Editing a minibinder against a bacterial four-helix bundle protein

The target was a four-helix bundle protein from bacteria.

Target sequence: MSEVERLLVKSFDFSVRITELIKYLERENKSFPLSGRLLECAAGIGVCMKQAASAGSMSFETNQKALSYASEAEYLLELMEKTEYLTEKQSRPILGDCRGLMSAIAALNIKQKGKD

Starting binder sequence: MSEAEKAVLDVIEEVLDDKEKSKDELEKELDKAREENEKAGGNDDINSILNMAMQYVLMKIGTPETIKKKIKALR

The predicted pose of the binder on its target:
Amino acid sequence: MSEVERLLVKSFDFSVRITELIKYLERENKSFPLSGRLLECAAGIGVCMKQAASAGSMSFETNQKALSYASEAEYLLELMEKTEYLTEKQSRPILGDCRGLMSAIAALNIKQKGKD
Amino acid sequence: MSEAEKAVLDVIEEVLDDKEKSKDELEKELDKAREENEKAGGNDDINSILNMAMQYVLMKIGTPETIKKKIKALR
């Protein structure tokens, strides 16, 4: 399985876990006002990975877009922790997943059409 | 897969099946398992499974069945 295909799987799993996190907050009567944006960012990473998988490689533009979504998701998760929608213990695993995706996307070799 | 990595996966499965230990105790076992994975080279797939298990222990996000399928795929 290619790096992009592995990241497509991991990013989909991340979106599922974000969805379940939002549902958890609803059960706890702690609706986070930016949950919709958080989910959009999570799904955005997955869409970028799907586009790269379809193209057979990761372009610089798609890679940067995925990193931007991942950075915004990280920011929103940190905000949720800081504003006590999640405790540090609760946020740590999902932040770990987000940062792991971000690191893996940043580490992709951008070889589309370039001879670098 | 190293013997250390196999042992980490075994601990995760034990945590997922445990019906007697407190949430705090299970969290600490997963923290120890993460430390062992770091010593073994920090396998990213195992770290992801550790994160899933922690979410389950703390918030009941996911299921033991789903997480065990991910473990089986690594073995």

All structures and binding outcomes here were computed, and none was checked by experiment.

The first candidate had tyrosine in place of Lys70, an edit predicted to stabilize binding. On the binder's fourth helix, lysine had formed a salt bridge with the target's Asp13. Tyrosine hydrogen-bonded to that aspartate and also packed against it, which may have outweighed the lost charge pairing. Nearby, the binder's Gln55, Met59 and Ile61 reached the target's Asp97, Ile94 and Arg17, respectively, while Asp45 lost the target's Arg6 and Met59 left its Leu21. This candidate became the template, the best design so far and the basis for further edits.

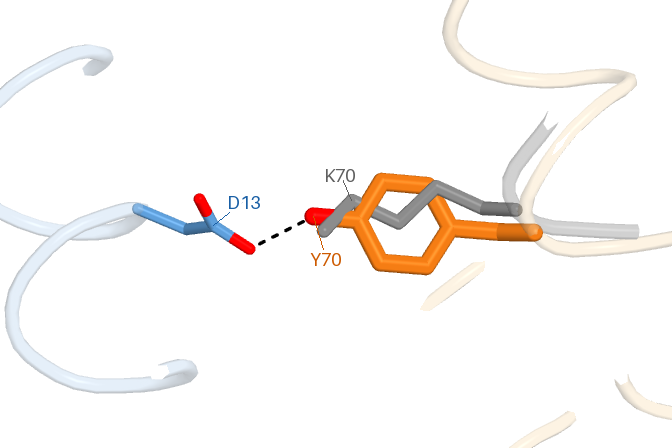
Tyrosine in place of Lys70 beside Asp13, with the old side chain gray, the new one orange and target residues blue. These views use one predicted model apiece and draw its polar contacts as dashes; the text follows the consensus of the predictions, so the two can differ.

With lysine in place of Met54, the binder was predicted to grip the target less well than the template did. Both side chains, on the third helix, rested against the target's Pro93, but lysine brought a positive charge close to the target's Arg92. Repulsion was the likely cost, and Met54 stayed.

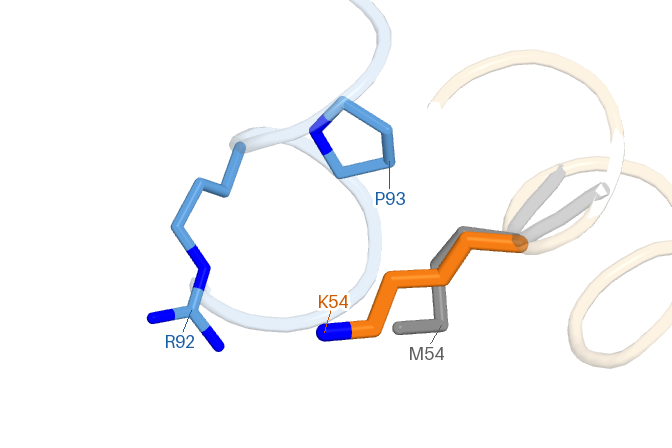
Lysine in place of Met54, with the target's Arg92 and Pro93.

For serine in place of Asn51, the prediction was much weaker binding. Asparagine, also on the third helix, had touched the target's Pro93 and hydrogen-bonded to its Asp97. Serine kept only the proline contact, probably because it was too short to reach the aspartate. The binder's Gln55 also lost its bond to Asp97, and Met59 came away from the target's Ile94. Asn51 was retained.

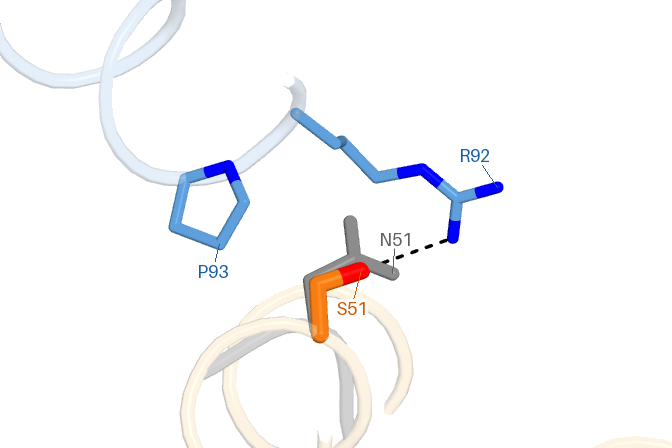
Serine in place of Asn51 near the target's Arg92 and Pro93, with the old binder laid onto the new pose.

The candidate carrying arginine in place of Ser48 underperformed the template in predicted binding. This third-helix serine had only grazed the target's Asp97, whereas arginine lay against the target's Lys10 and formed a salt bridge with its Asp13. However, the binder's Gln55, Met59 and Ile61 lost the contacts that had arrived with Tyr70. The new ion pair apparently came at the expense of the wider fit, and the edit was dropped.

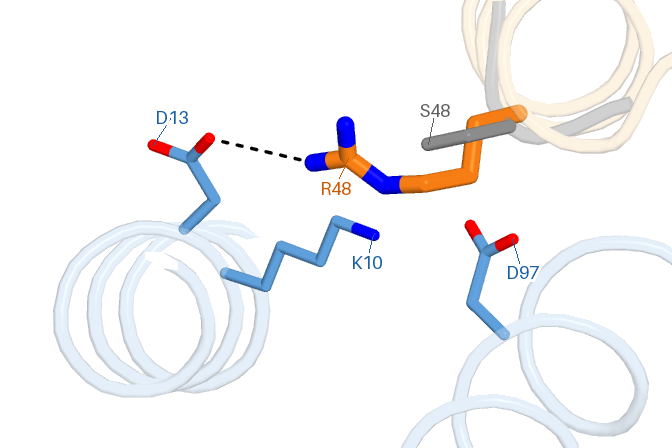
Arginine in place of Ser48, with the target's Lys10, Asp13 and Asp97.

Glutamine in place of Leu58 seemed to hurt modelled binding. Leucine had packed from the third helix against the target's Lys89. Glutamine did so too, adding a hydrogen bond to that residue's backbone and a contact with the target's Gln90. Yet the binder's Gln55 lost its hold on the target's Ile94 and Asp97, and Met59 traded Ile94 for Leu21. Those losses may have outweighed the polar gain, and Leu58 remained.

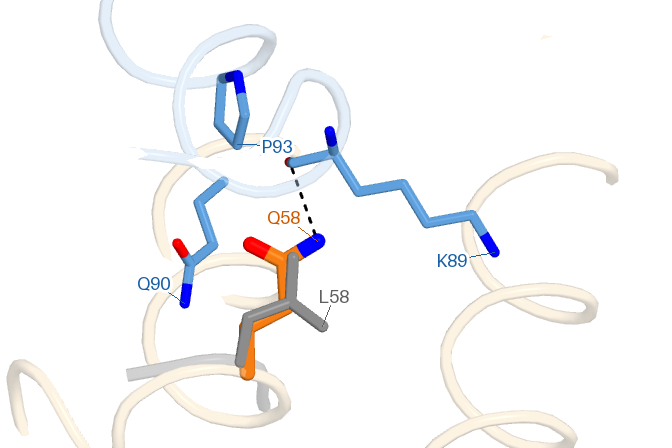
Glutamine in place of Leu58, with the target's Lys89, Gln90 and Pro93.

The next candidate had glycine in place of Asn51, and the computed verdict was strongly destabilizing for binding. Glycine scarcely met the target's Pro93 and offered no side chain to bond with its Asp97, while the binder's Met59 again slipped from the target's Ile94 to Leu21. As with serine, the position seemed to need more reach, and glycine's flexibility may also have loosened the helix. The template was unchanged.

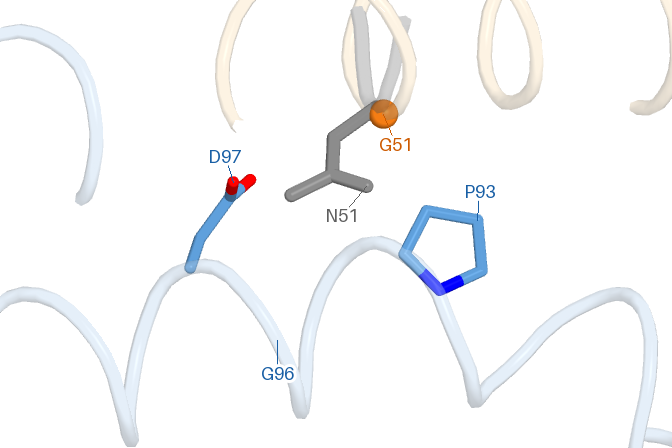
Glycine in place of Asn51, with the target's Pro93, Gly96 and Asp97.

With methionine in place of Gln55, the binder was expected to hold the target more firmly. From the third helix, glutamine had hydrogen-bonded to the target's Arg17 and Asp97 and packed against its Pro93 and Ile94. Methionine gave up the hydrogen bonds but lay against all of these residues. A flexible nonpolar chain plausibly suited the proline, the isoleucine and the carbon stem of the arginine. This candidate became the template.

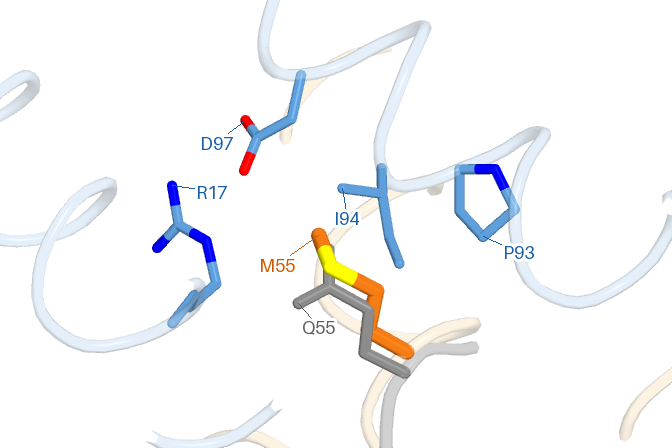
Methionine in place of Gln55, with the target's Arg17, Pro93, Ile94 and Asp97.

For arginine in place of Ile61, the computed call was far worse. Isoleucine, in the loop after the third helix, had nestled against the target's Arg17, Glu20 and Leu21. With arginine, the binder could not be placed reliably, so its contacts were unknown. A long, charged side chain may have been unable to replace that compact nonpolar packing. Ile61 stayed.

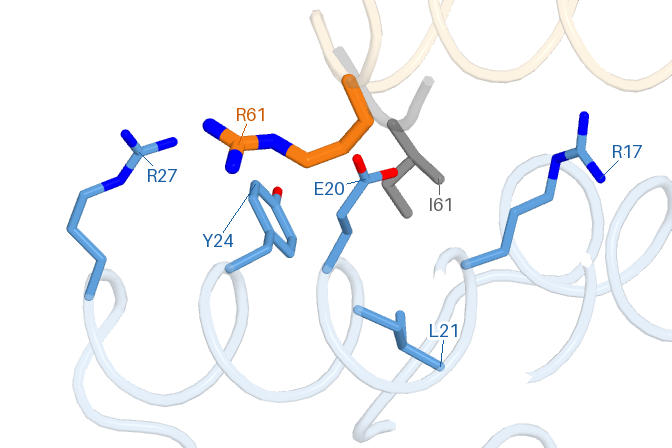
Arginine in place of Ile61, with the target's Arg17, Glu20, Leu21, Tyr24 and Arg27.

The candidate with alanine in place of Met59 fell far below the template in predicted binding. Methionine had extended from the third helix to the target's Tyr24, Gln90 and Ile94. Alanine yielded no trustworthy arrangement of the complex, presumably because a methyl group left this largely nonpolar patch unfilled. The edit was discarded.

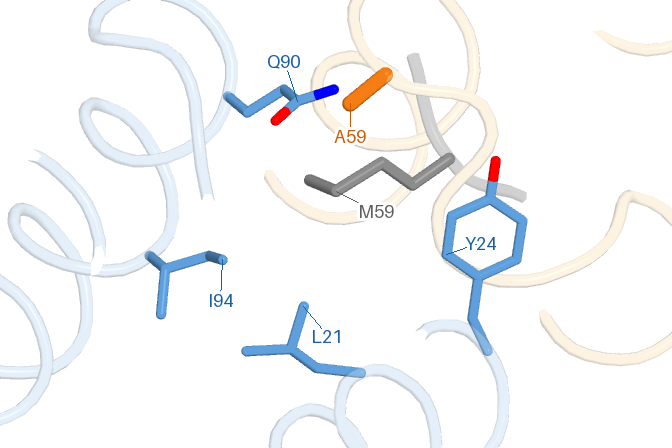
Alanine in place of Met59, with the target's Leu21, Tyr24, Gln90 and Ile94.

Valine in place of Tyr70 appeared to weaken predicted binding. In the template, tyrosine rested on the target's Lys10 and hydrogen-bonded to its Asp13. Valine, short and without a polar tip, made no lasting contact. The binder's Met55 and Met59 also lost the target's Asp97 and Ile94, respectively, suggesting that tyrosine helped to seat the neighboring helix. Tyr70 was kept.

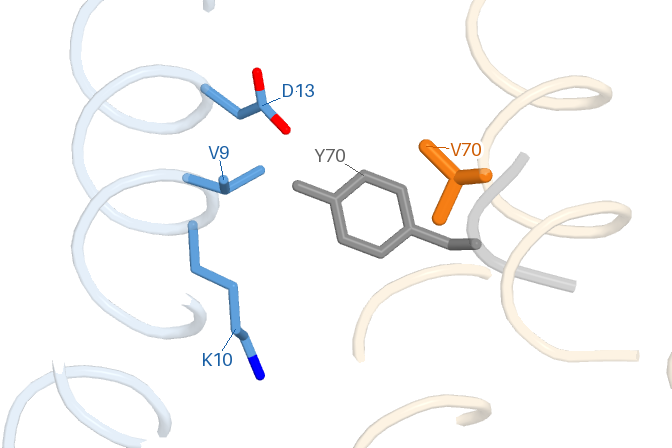
Valine in place of Tyr70, with the target's Val9, Lys10 and Asp13.

Another candidate had lysine in place of Ile61, which was computed to destabilize binding severely. The loop's packing against the target's Arg17, Glu20 and Leu21 gave way to an uncertain binding mode. Like arginine, lysine might have paired with Glu20, but a positive charge near Arg17 and the nonpolar Leu21 was probably a poor exchange. The template kept isoleucine.

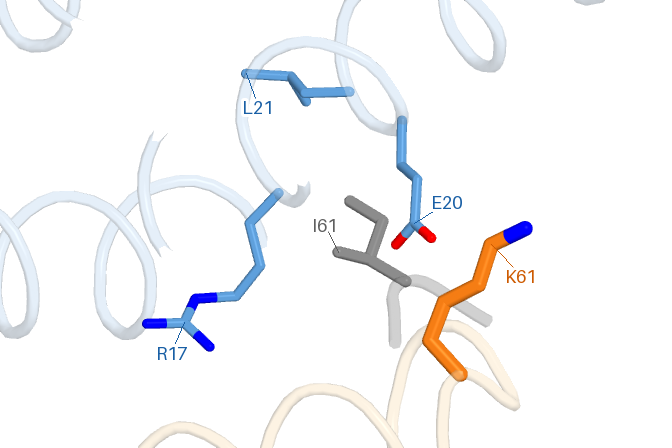
Lysine in place of Ile61, with the target's Arg17, Glu20 and Leu21.

With serine in place of Thr66, the binder was predicted to grip the target better. Neither residue, on the fourth helix, touched the target consistently, so the contacts did not explain the gain. This candidate became the template.

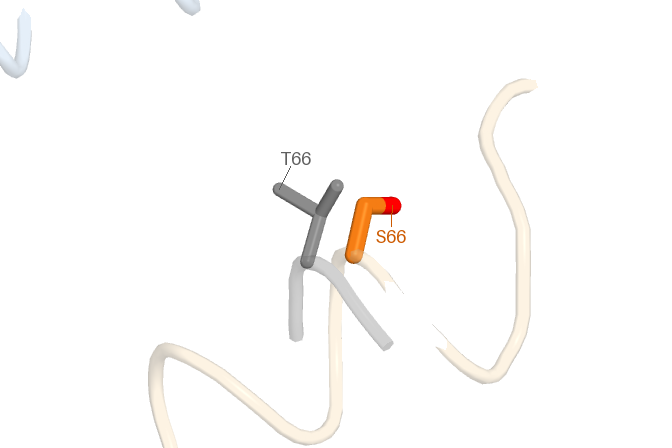
Serine in place of Thr66, with no target residue close enough to be drawn.

For isoleucine in place of Met59, the forecast was much poorer binding. Isoleucine still met the target's Tyr24 and Gln90 but missed its Ile94, and the binder's Leu58 came off the target's Lys89. Together with the alanine result, this suggested that nonpolar character alone was insufficient and that methionine's long, unbranched shape mattered. Met59 remained.

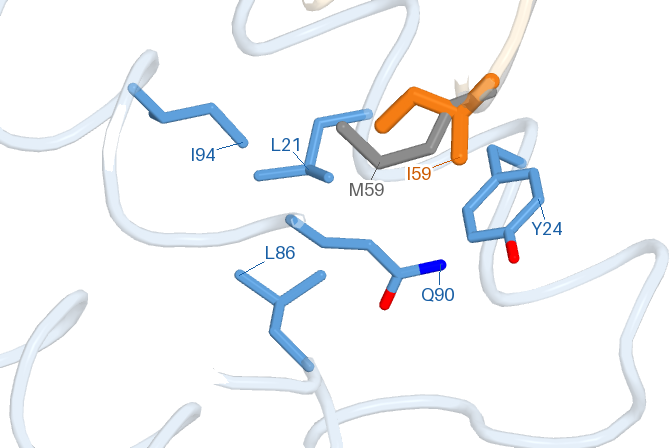
Isoleucine in place of Met59, with the target's Leu21, Tyr24, Leu86, Gln90 and Ile94.

Arginine in place of Ile61, tried now on the template containing Ser66, trailed that template badly in predicted binding. Once more, no dependable complex emerged to replace the isoleucine's fit against the target's Arg17, Glu20 and Leu21. Ser66 had evidently not made the loop tolerant of this charged side chain, and the edit was set aside.

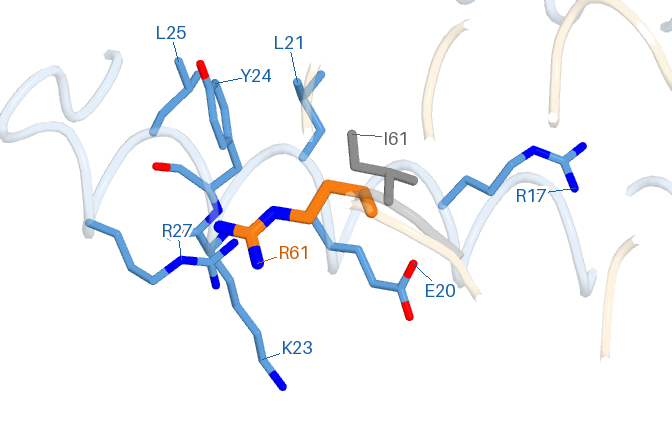
Arginine in place of Ile61, laid onto the earlier design's pose, with target residues including Arg17, Glu20, Leu21 and Tyr24.

Threonine in place of Ser48 seemed to harm computed binding. Both residues merely brushed the target's Asp97, so the contacts gave no explanation. Since arginine had also fared worse, a small side chain may have suited this position best. Ser48 stayed.

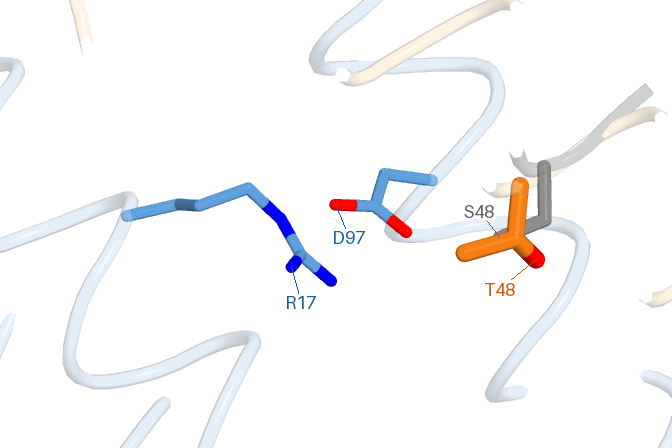
Threonine in place of Ser48, with the target's Arg17 and Asp97.

The following candidate had methionine in place of Leu58, and the predicted effect on binding was neutral. Methionine preserved the packing against the target's Lys89 and added its Gln90, while the binder's Glu27 stopped packing against Lys89. Unlike glutamine, a different nonpolar side chain appeared acceptable here, but the template kept leucine.

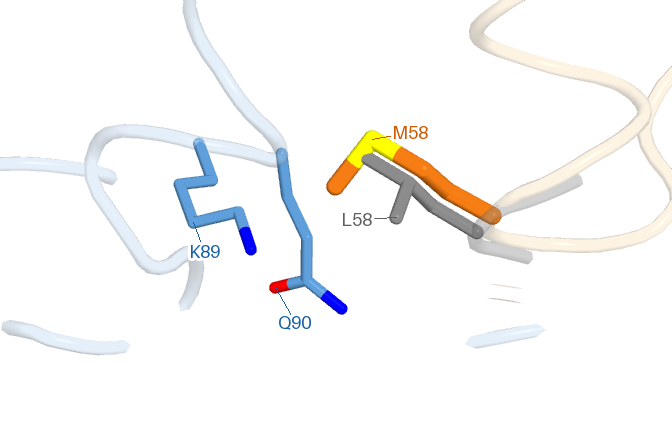
Methionine in place of Leu58, with the target's Lys89 and Gln90.

With tyrosine in place of Arg34, the binder was expected to hold the target more tightly. Arginine, on the second helix, had made no persistent contact, and tyrosine only skimmed the target's Pro93. Aromatic rings often pair well with proline, but so faint a touch did not fully explain the gain. This candidate became the template.

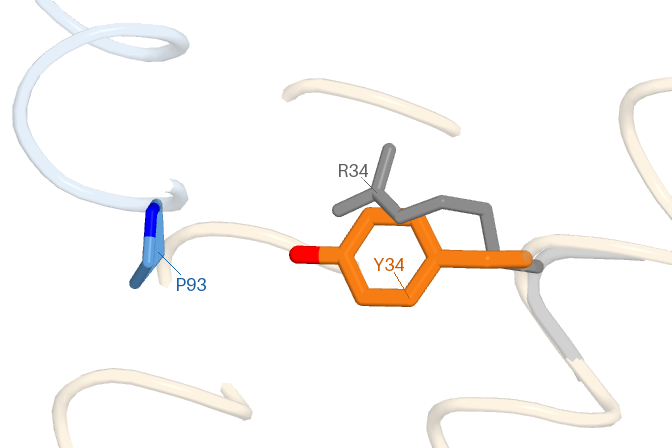
Tyrosine in place of Arg34, with the target's Pro93.

For glycine in place of the binder's Glu27, the prediction was little difference in binding. This second-helix glutamate had packed against the target's Lys89 and formed a salt bridge with it, and glycine did neither. The ion pair apparently contributed little, as is common where water competes for the charges. The template was left as it was.

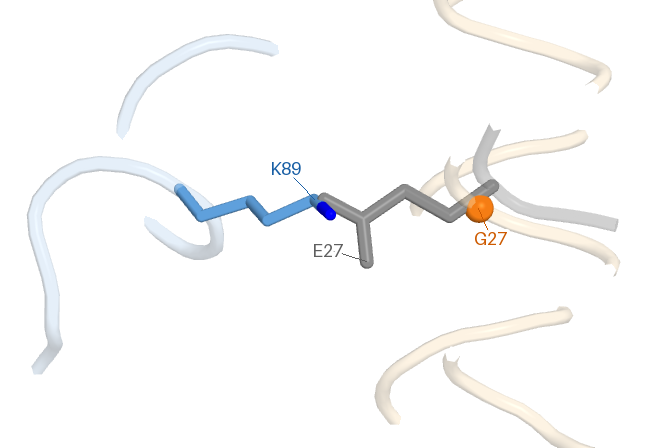
Glycine in place of the binder's Glu27, with the target's Lys89.

The candidate carrying serine in place of the binder's Glu27 roughly matched the template in predicted binding. A hydrogen bond to the target's Lys89 replaced the salt bridge and packing. A charged, polar or absent side chain thus seemed to serve about equally, and Glu27 was retained.

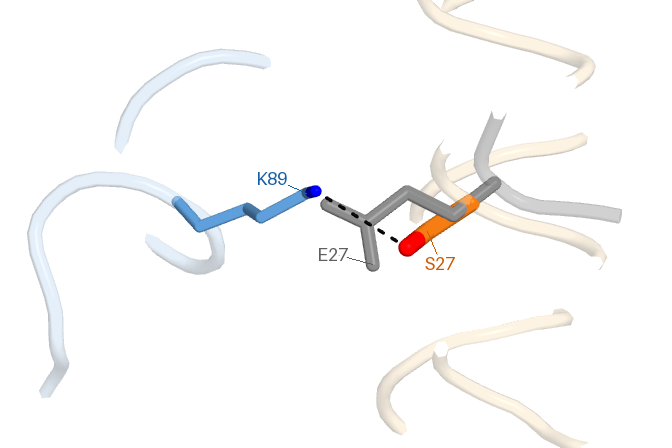
Serine in place of the binder's Glu27, with the target's Lys89.

The best design overall carried Tyr34, Met55, Ser66 and Tyr70. It had a confidently modelled interface and was predicted to bind far better than the starting binder.

Final binder sequence: MSEAEKAVLDVIEEVLDDKEKSKDELEKELDKAYEENEKAGGNDDINSILNMAMMYVLMKIGTPESIKKYIKALR

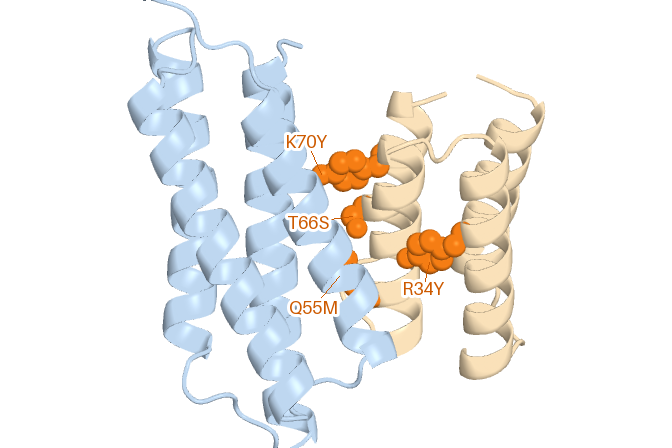
The whole final complex, with the target pale blue, the binder pale orange and the side chains that differ from the start as orange spheres.

Against this target, the predictions favored well-fitted nonpolar packing from the binder's third helix and the following loop. They preferred methionine at 55 across the target's Arg17, Pro93, Ile94 and Asp97, methionine at 59 against its Tyr24, Gln90 and Ile94, and isoleucine at 61 against its Arg17, Glu20 and Leu21. Binder position 58 accepted leucine or methionine beside the target's Lys89. Position 51 did best with asparagine, which in the final model packed against the target's Pro93 and Gly96 without its earlier hydrogen bond. Position 70 favored tyrosine, combining packing with a hydrogen bond to the target's Asp13. Tyr34 and Ser66 helped for less evident reasons, while the salt bridge from the binder's Glu27 appeared optional.

The predictions argued against positive charge at binder positions 54 and 61, shorter side chains at 51, 59 and 70, a polar one at 58 and larger ones at 48. They gave little reason to add a salt bridge or hydrogen bond if it disturbed the packing around the target's Ile94.